Variants of a minibinder against an Actinomycetota ABM domain-containing protein

The target was an ABM domain-containing protein from Actinomycetota.

Target sequence: MAELQVIARHTIAEGKENETLALYPMLAEASRAEPGNVAFEVYQQVGDPRRVMIYERYASRDAFDAHRETPHFKELVLGQIVPRLADRVVESFDVAD

Starting binder sequence: MERKLSLYILRDGKFYDLNGNEVSKDDAILPGEPIELVNEDMDKPRKFLFFEDEDGNLALIFIIER

This is the structural model for those sequences.
């Protein structure tokens, strides 16, 4: 099974920066604990505190599907982060063998 | 048209893929203005460059000092 890379780009809604940014460390910790997660790295854009990029790597597409079913994805991403975003783009890329 | 995400390491003025193979600057750097990103780990923040070209191909370059 080919590994999967994921790029998630978030734009935090104006005025929600501090409360939203506090959520990403908890998301990263929980995601890195998943058996199928290879990497979960959160980046902030220099000069724009509302723009966050997440680089993710999973052992397979099945592992990424499992990530999306975890309690921390549902509670932190869908329940808390996404409602505080102005925009969200998630793209996945298969890693060549 | 299939979009690509490529990862590279910039070390000592040279670009490498994640397998350690040297690649050309032209393969690693996409056209357009890069976005500078930071990952604020404890004790040593690190910078990264992120490129997106007009076709939607992406490149993330991990900058390693020394």
């Amino acid at each position: 099974m080919a590994e999967l890379q994921v790029i998630a780009r978030h734009t935090i809604a104006e005025g929600k920066e501090n409360e939203t940014l506090a959520l990403y460390p908890m998301l990263a910790e929980a995601s890195r604990a998943e058996p199928g997660n290879v990497a979960f790295e959160v980046y902030q854009q220099v000069g724009d505190p509302r723009r966050v990029m997440i680089y993710e790597r999973y052992a397979s597409r099945d592992a990424f599907d499992a990530h999306r079913e975890t309690p921390h994805f549902k509670e932190l991403v869908l329940g808390q982060i996404v409602p505080r975003l102005a925009d969200r783009v998630v793209e996945s890329f298969d890693v060549a063998d | 048209m299939e979009r690509k995400l490529s990862l590279y390491i910039l070390r000592d003025g040279k670009f490498y893929d994640l397998n350690g193979n040297e690649v050309s600057k032209d393969d690693a750097i996409l056209p357009g203005e890069p976005i500078e990103l930071v990952n604020e780990d404890m004790d040593k923040p690190r910078k990264f460059l992120f490129f997106e070209d007009e076709d939607g191909n992406l490149a993330l370059i991990f900058i390693i000092e020394r």

Nothing was measured experimentally; all structures and effects on binding were predicted by computation.

Round 1 applied L18E to the starting binder, which served as the first reference. Binder Leu18, in a loop, only grazed target Arg57. Predicted binding was essentially unchanged, and the swap was not kept. The glutamate formed a salt bridge with Arg57, but a peripheral charge pair may gain little over leaving both side chains in water.

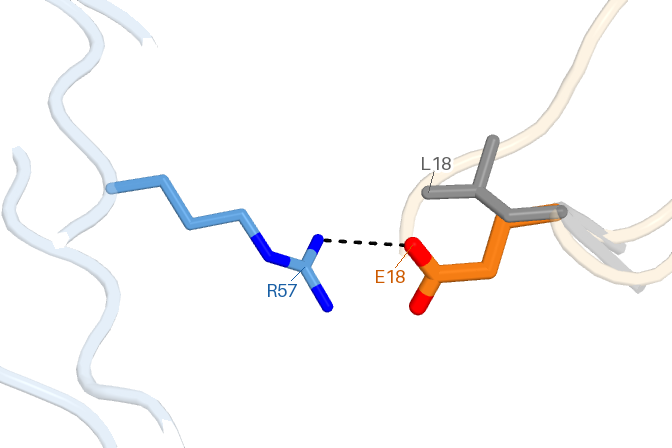
L18E beside target Arg57, with the old side chain in gray, the new one in orange and the target residue in blue. In every panel, a dashed line is a polar contact in that particular model; the text follows the consensus of the predictions, so the two can differ.

Round 2 tested R3K in a binder loop, where Arg3 formed a salt bridge with target Glu91. The variant performed about as well as the reference in silico and was set aside. Lysine preserved the charge and the bridge. Elsewhere, binder Asn39 lost its hydrogen bond to target Glu41, and binder Leu60 lost contact with target Tyr55.

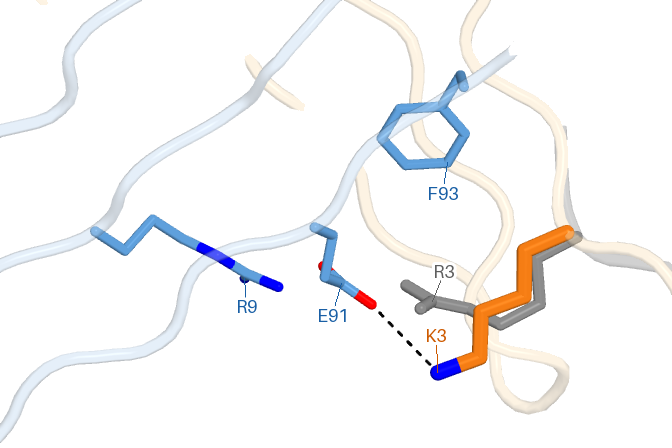
R3K with target Arg9, Glu91 and Phe93.

In round 3, L5D replaced a leucine in the binder's first strand that lay against target Gln5, Ile7, Tyr55 and Phe93. Predicted binding was greatly reduced, and the leucine stayed. No reliable bound arrangement emerged. Aspartate probably suited this largely hydrophobic patch poorly, since burying a charge without a partner is costly.

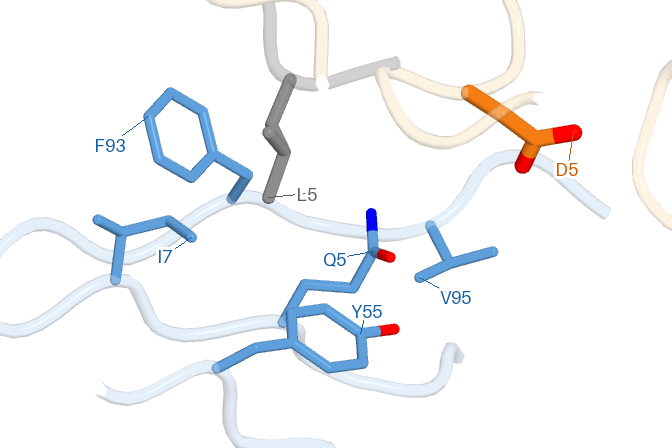
L5D laid onto the reference pose, with target Gln5, Ile7, Tyr55, Phe93 and Val95.

Round 4 made two swaps in the binder's third strand, L37I/N39A. Leu37 had touched target Tyr43, Gln45 and Met53, while Asn39 had hydrogen-bonded to target Glu41 and rested on Tyr43. The pair was predicted to bind far worse and was dropped. The variant could not be placed on the target with confidence. Isoleucine's branching near the backbone or the loss of the asparagine amide could have been responsible, but the effects were not separated.

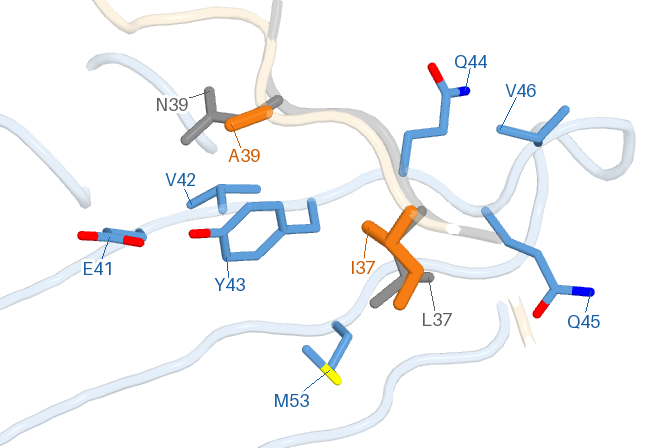
L37I/N39A with target Glu41 through Val46 and Met53.

Round 5 introduced R3Y at the binder arginine that paired with target Glu91. This variant underperformed the reference by a wide margin in silico and was discarded. Its position on the target was uncertain. Given that lysine had been tolerated, loss of the positive charge was a likely cause, although the ring's bulk may also have mattered.

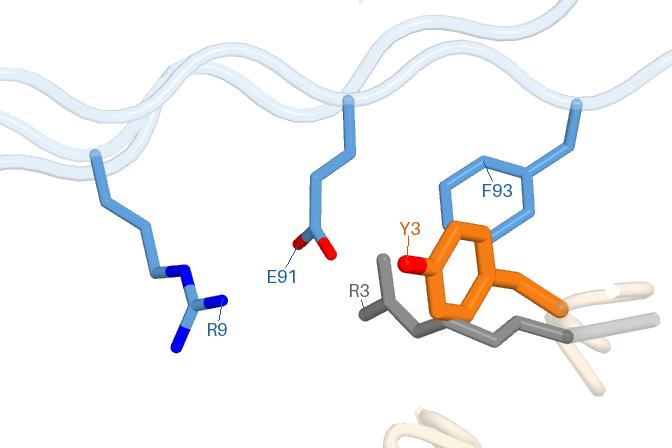
R3Y with target Arg9, Glu91 and Phe93.

In round 6, F48A shortened a side chain in the binder's fourth strand that leaned on target Tyr43. Predicted binding improved, and the variant became the reference. Alanine still touched Tyr43, and binder Phe62 now reached it too. Binder Leu7 gained contact with target Gln5, binder Asn39 traded its hydrogen bond to target Glu41 for packing against Val42, and binder Leu58 left target Ile7. Removing the ring may have let the neighboring side chains settle more comfortably.

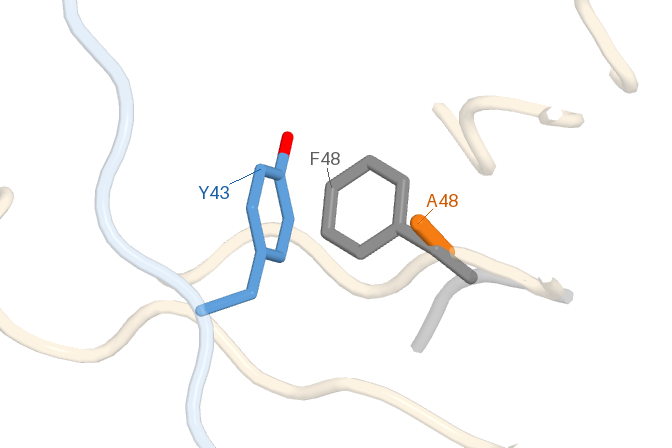
F48A with target Tyr43.

Round 7 tested E36W/K47V. Binder Glu36, in the third strand, lay against target Val46 and shared a backbone hydrogen bond with it; binder Lys47, in the fourth, brushed target Tyr43. No appreciable change in binding was predicted, and neither swap was retained. Tryptophan kept both interactions with Val46, while the new valine made no lasting target contact. Position 36 appeared to work mainly through its backbone.

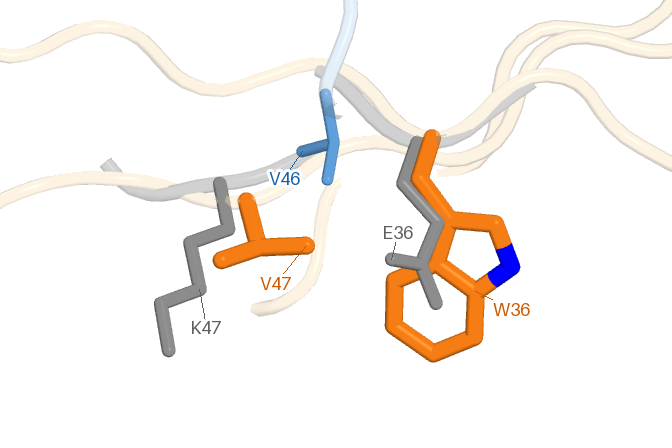
E36W/K47V with target Val46.

Round 8 brought N39F/L60V. Binder Asn39 had contacted target Val42 and Tyr43, and Leu60, in the binder's fifth strand, had contacted target Met53 and Tyr55. The variant was predicted to bind worse, so the reference stood. Phenylalanine kept the asparagine's partners, but the shorter valine only skimmed target Ile7 and Met53. Lost hydrophobic packing plausibly contributed, though this round could not apportion the effect.

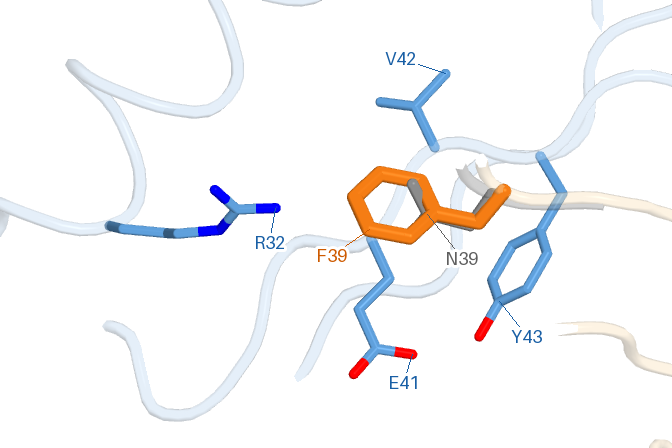
N39F with target Arg32, Glu41, Val42 and Tyr43.

In round 9, N39H/F62Y changed the same binder asparagine, still against target Val42 and Tyr43, along with a fifth-strand phenylalanine that touched target Tyr43 and Tyr55. Predicted binding stayed level, and the pair was not adopted. Histidine lay against target Glu41 and Tyr43, and the new tyrosine hydrogen-bonded to Glu41. Nearer the binder's N-terminus, Arg3 and Leu5 gained contacts while Leu7 lost touch with target Gln5. Gains and losses may have offset one another.

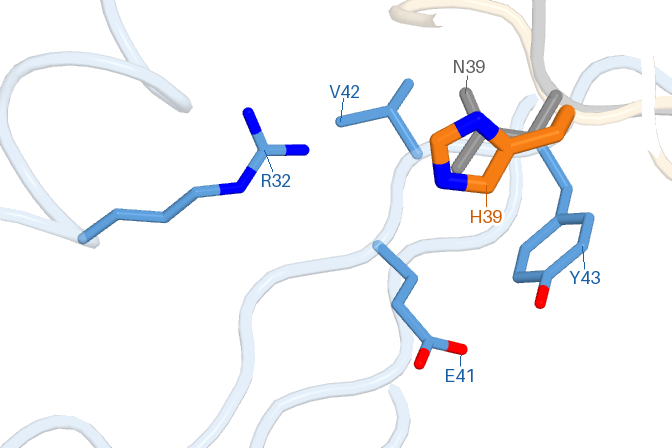
N39H with target Arg32, Glu41, Val42 and Tyr43.

Round 10 applied R3K to the reference carrying F48A, in which binder Arg3 bridged to target Glu91 and lay near target Arg9. The variant outperformed the reference in silico and replaced it. Lysine kept the salt bridge without the close approach of like charges, and binder Phe50 and Leu58 both gained contact with target Ile7. Relief of a repulsion not seen in the starting design could explain why the same swap had been neutral in round 2.

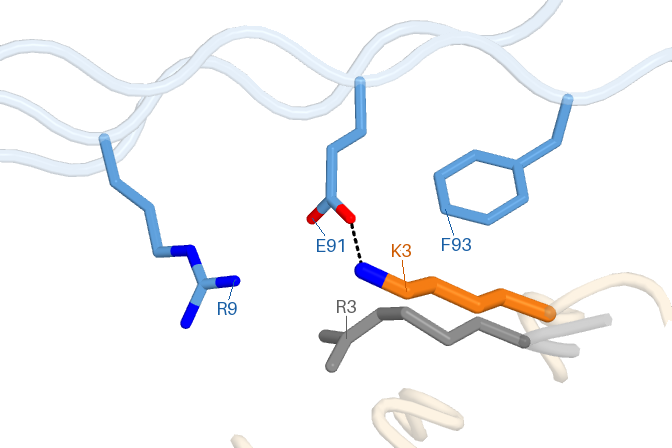
R3K with target Arg9, Glu91 and Phe93.

Round 11 examined N39F alone, at the binder asparagine resting on target Val42 and Tyr43. Predicted binding was reduced, and the swap was rejected. The ring kept both contacts and added target Glu41, so the contacts did not explain the decline. A large nonpolar group may have been unfavorable beside that carboxylate. The result also meant that the loss in round 8 could not simply be assigned to L60V.

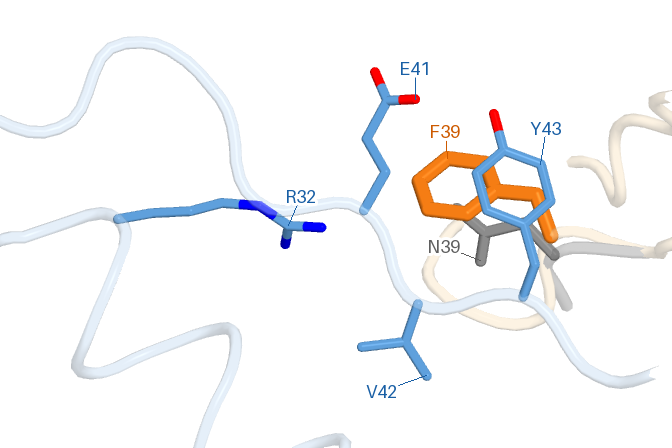
N39F with target Arg32, Glu41, Val42 and Tyr43.

The swaps in round 12 were E40R/F50L. Binder Glu40, in a loop, had no persistent target contact, whereas Phe50, in the binder's fourth strand, touched target Ile7, Arg9 and Met53. The variant was predicted to bind better, and both swaps entered the reference. The arginine lightly touched target Gln44, the leucine just reached Arg9 and Met53, and binder Val38 lost contact with target Val46. These sparser contacts did not account for the gain, and neither swap could be credited alone.

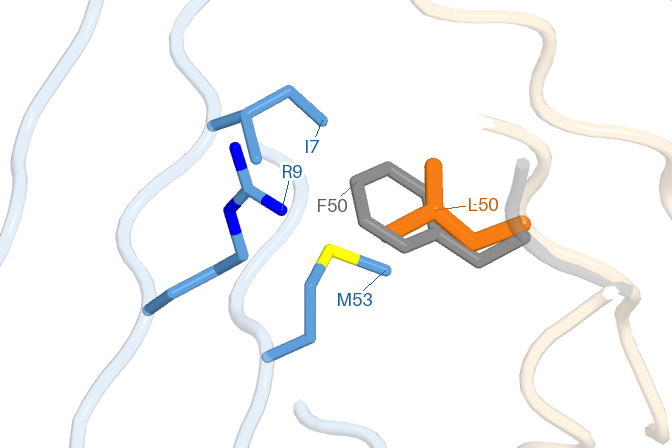
F50L with target Ile7, Arg9 and Met53.

Round 13 tested F62Y by itself, where the binder's phenylalanine sat against target Tyr43 and Tyr55. The variant roughly matched the reference in silico and was not carried forward. Tyrosine again hydrogen-bonded to target Glu41 in place of the aromatic contacts. Binder Leu5 gained target Tyr55, while binder Leu7, Asn39 and Leu60 lost some packing. The polar interaction seemed only to repay what was given up.

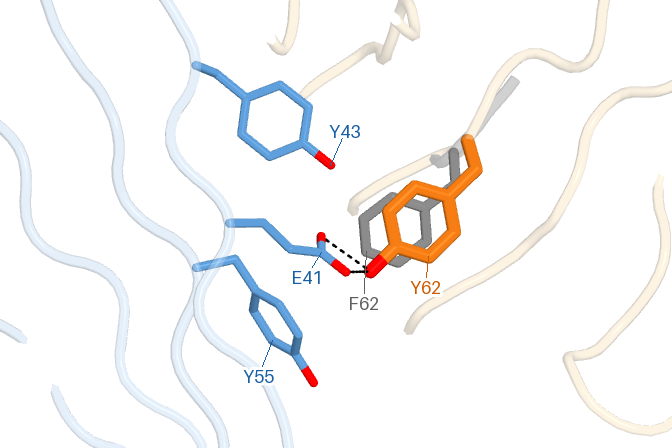
F62Y with target Glu41, Tyr43 and Tyr55.

In round 14, L60A shortened the binder leucine that lay against target Met53 and Tyr55. It underperformed in silico, and leucine was retained. Alanine made no consistent contact with the target, and binder Leu7 parted from target Gln5. New packing of binder Met42 against target Glu41 and binder Leu50 against target Met53 apparently did not make up for the vacated hydrophobic space.

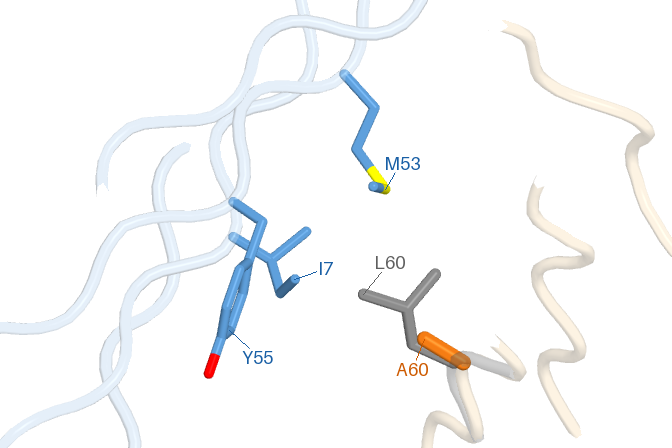
L60A with target Ile7, Met53 and Tyr55.

Round 15 placed K44P in a binder loop, at a lysine with no regular partner on the target. Predicted binding improved, making this variant the reference. Proline did not engage the target either, but binder Val38 regained target Val46 and binder Met42 met target Glu41. Because proline restricts the backbone, it may have held the loop in a shape that helped nearby residues fit.

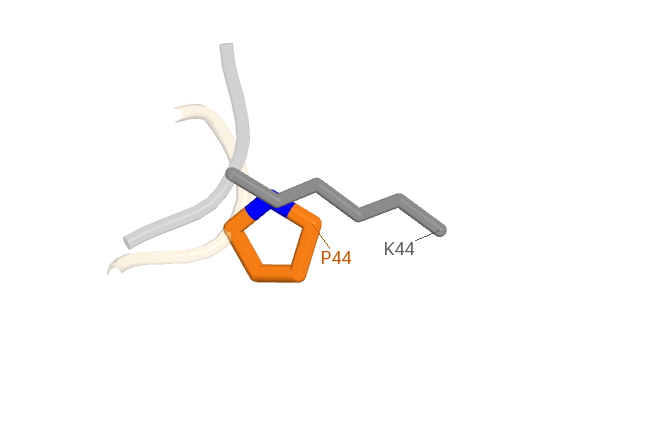
Close-up of K44P in the binder.

Round 16 introduced E36Y, where the binder's glutamate touched target Val46 and was hydrogen-bonded to it through the backbone. The swap left predicted binding about the same and was not kept. Tyrosine preserved both interactions, as tryptophan had, supporting the inference that strand pairing mattered more here than the side chain.

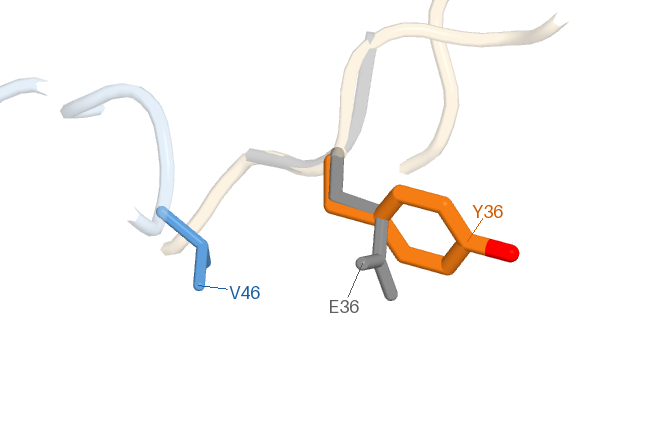
E36Y with target Val46.

In round 17, N39I replaced the binder asparagine adjoining target Val42 and Tyr43. Predicted binding was sharply reduced, and the reference remained. Isoleucine lay against target Glu41 and Tyr43, binder Met42 lost its contact with Glu41, and binder Asp41 gained a salt bridge with target Arg32. As with phenylalanine, a nonpolar group near the target's glutamate may have been unfavorable, but the contacts did not explain the size of the loss.

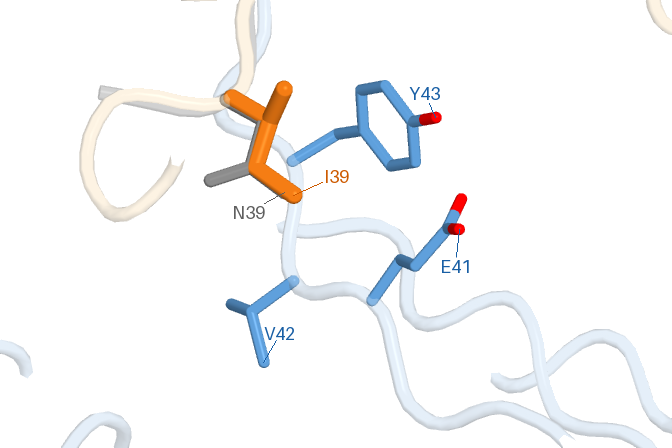
N39I with target Glu41, Val42 and Tyr43.

The best design overall was the reference from round 15, carrying R3K/E40R/K44P/F48A/F50L. It was predicted to bind far better than the starting design, and its interface was modelled with confidence.

Final binder sequence: MEKKLSLYILRDGKFYDLNGNEVSKDDAILPGEPIELVNRDMDPPRKALLFEDEDGNLALIFIIER

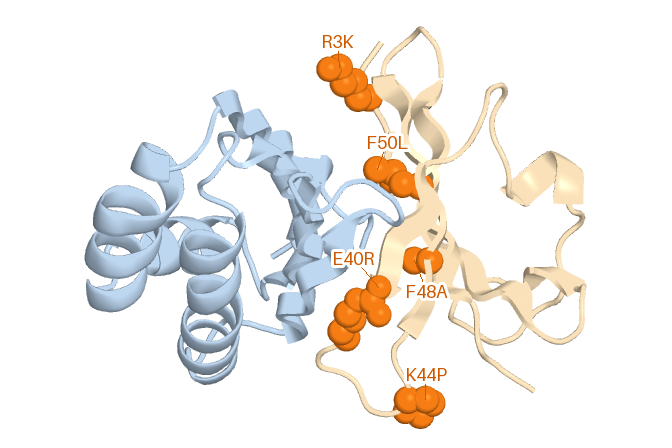
The final complex, with the target in pale blue, the binder in pale orange and the side chains that differ from the start as orange spheres.

Taken together, the predictions favored a binder that paired a strand with the target and covered the adjoining sheet with hydrophobic side chains. Binder positions 36 and 38 supplied backbone hydrogen bonds to target Val46 and Gln44, and position 36 accepted glutamate or an aromatic residue. Binder leucines 5, 7, 37, 58 and 60, together with Phe62, covered target Ile7, Tyr43, Met53, Tyr55 and Phe93. Single swaps supported leucine directly at positions 5 and 60. Binder Lys3 and Glu52 complemented the charges of target Glu91 and Arg9, although position 52 was never varied.

The predictions also favored a small side chain at binder position 48, lysine over arginine at 3 once Ala48 was present, and proline in the loop at 44, while Arg40 and Leu50 were supported only as a pair. Position 39 appeared to need a polar residue: asparagine served, and histidine was tolerated alongside F62Y. Adding a salt bridge from position 18 or a hydrogen bond from 62 brought no computed benefit. The binder changes disfavored in silico were a negative charge at 5, an uncharged aromatic at 3, truncation at 60, the L37I/N39A combination and bulky hydrophobic side chains at 39.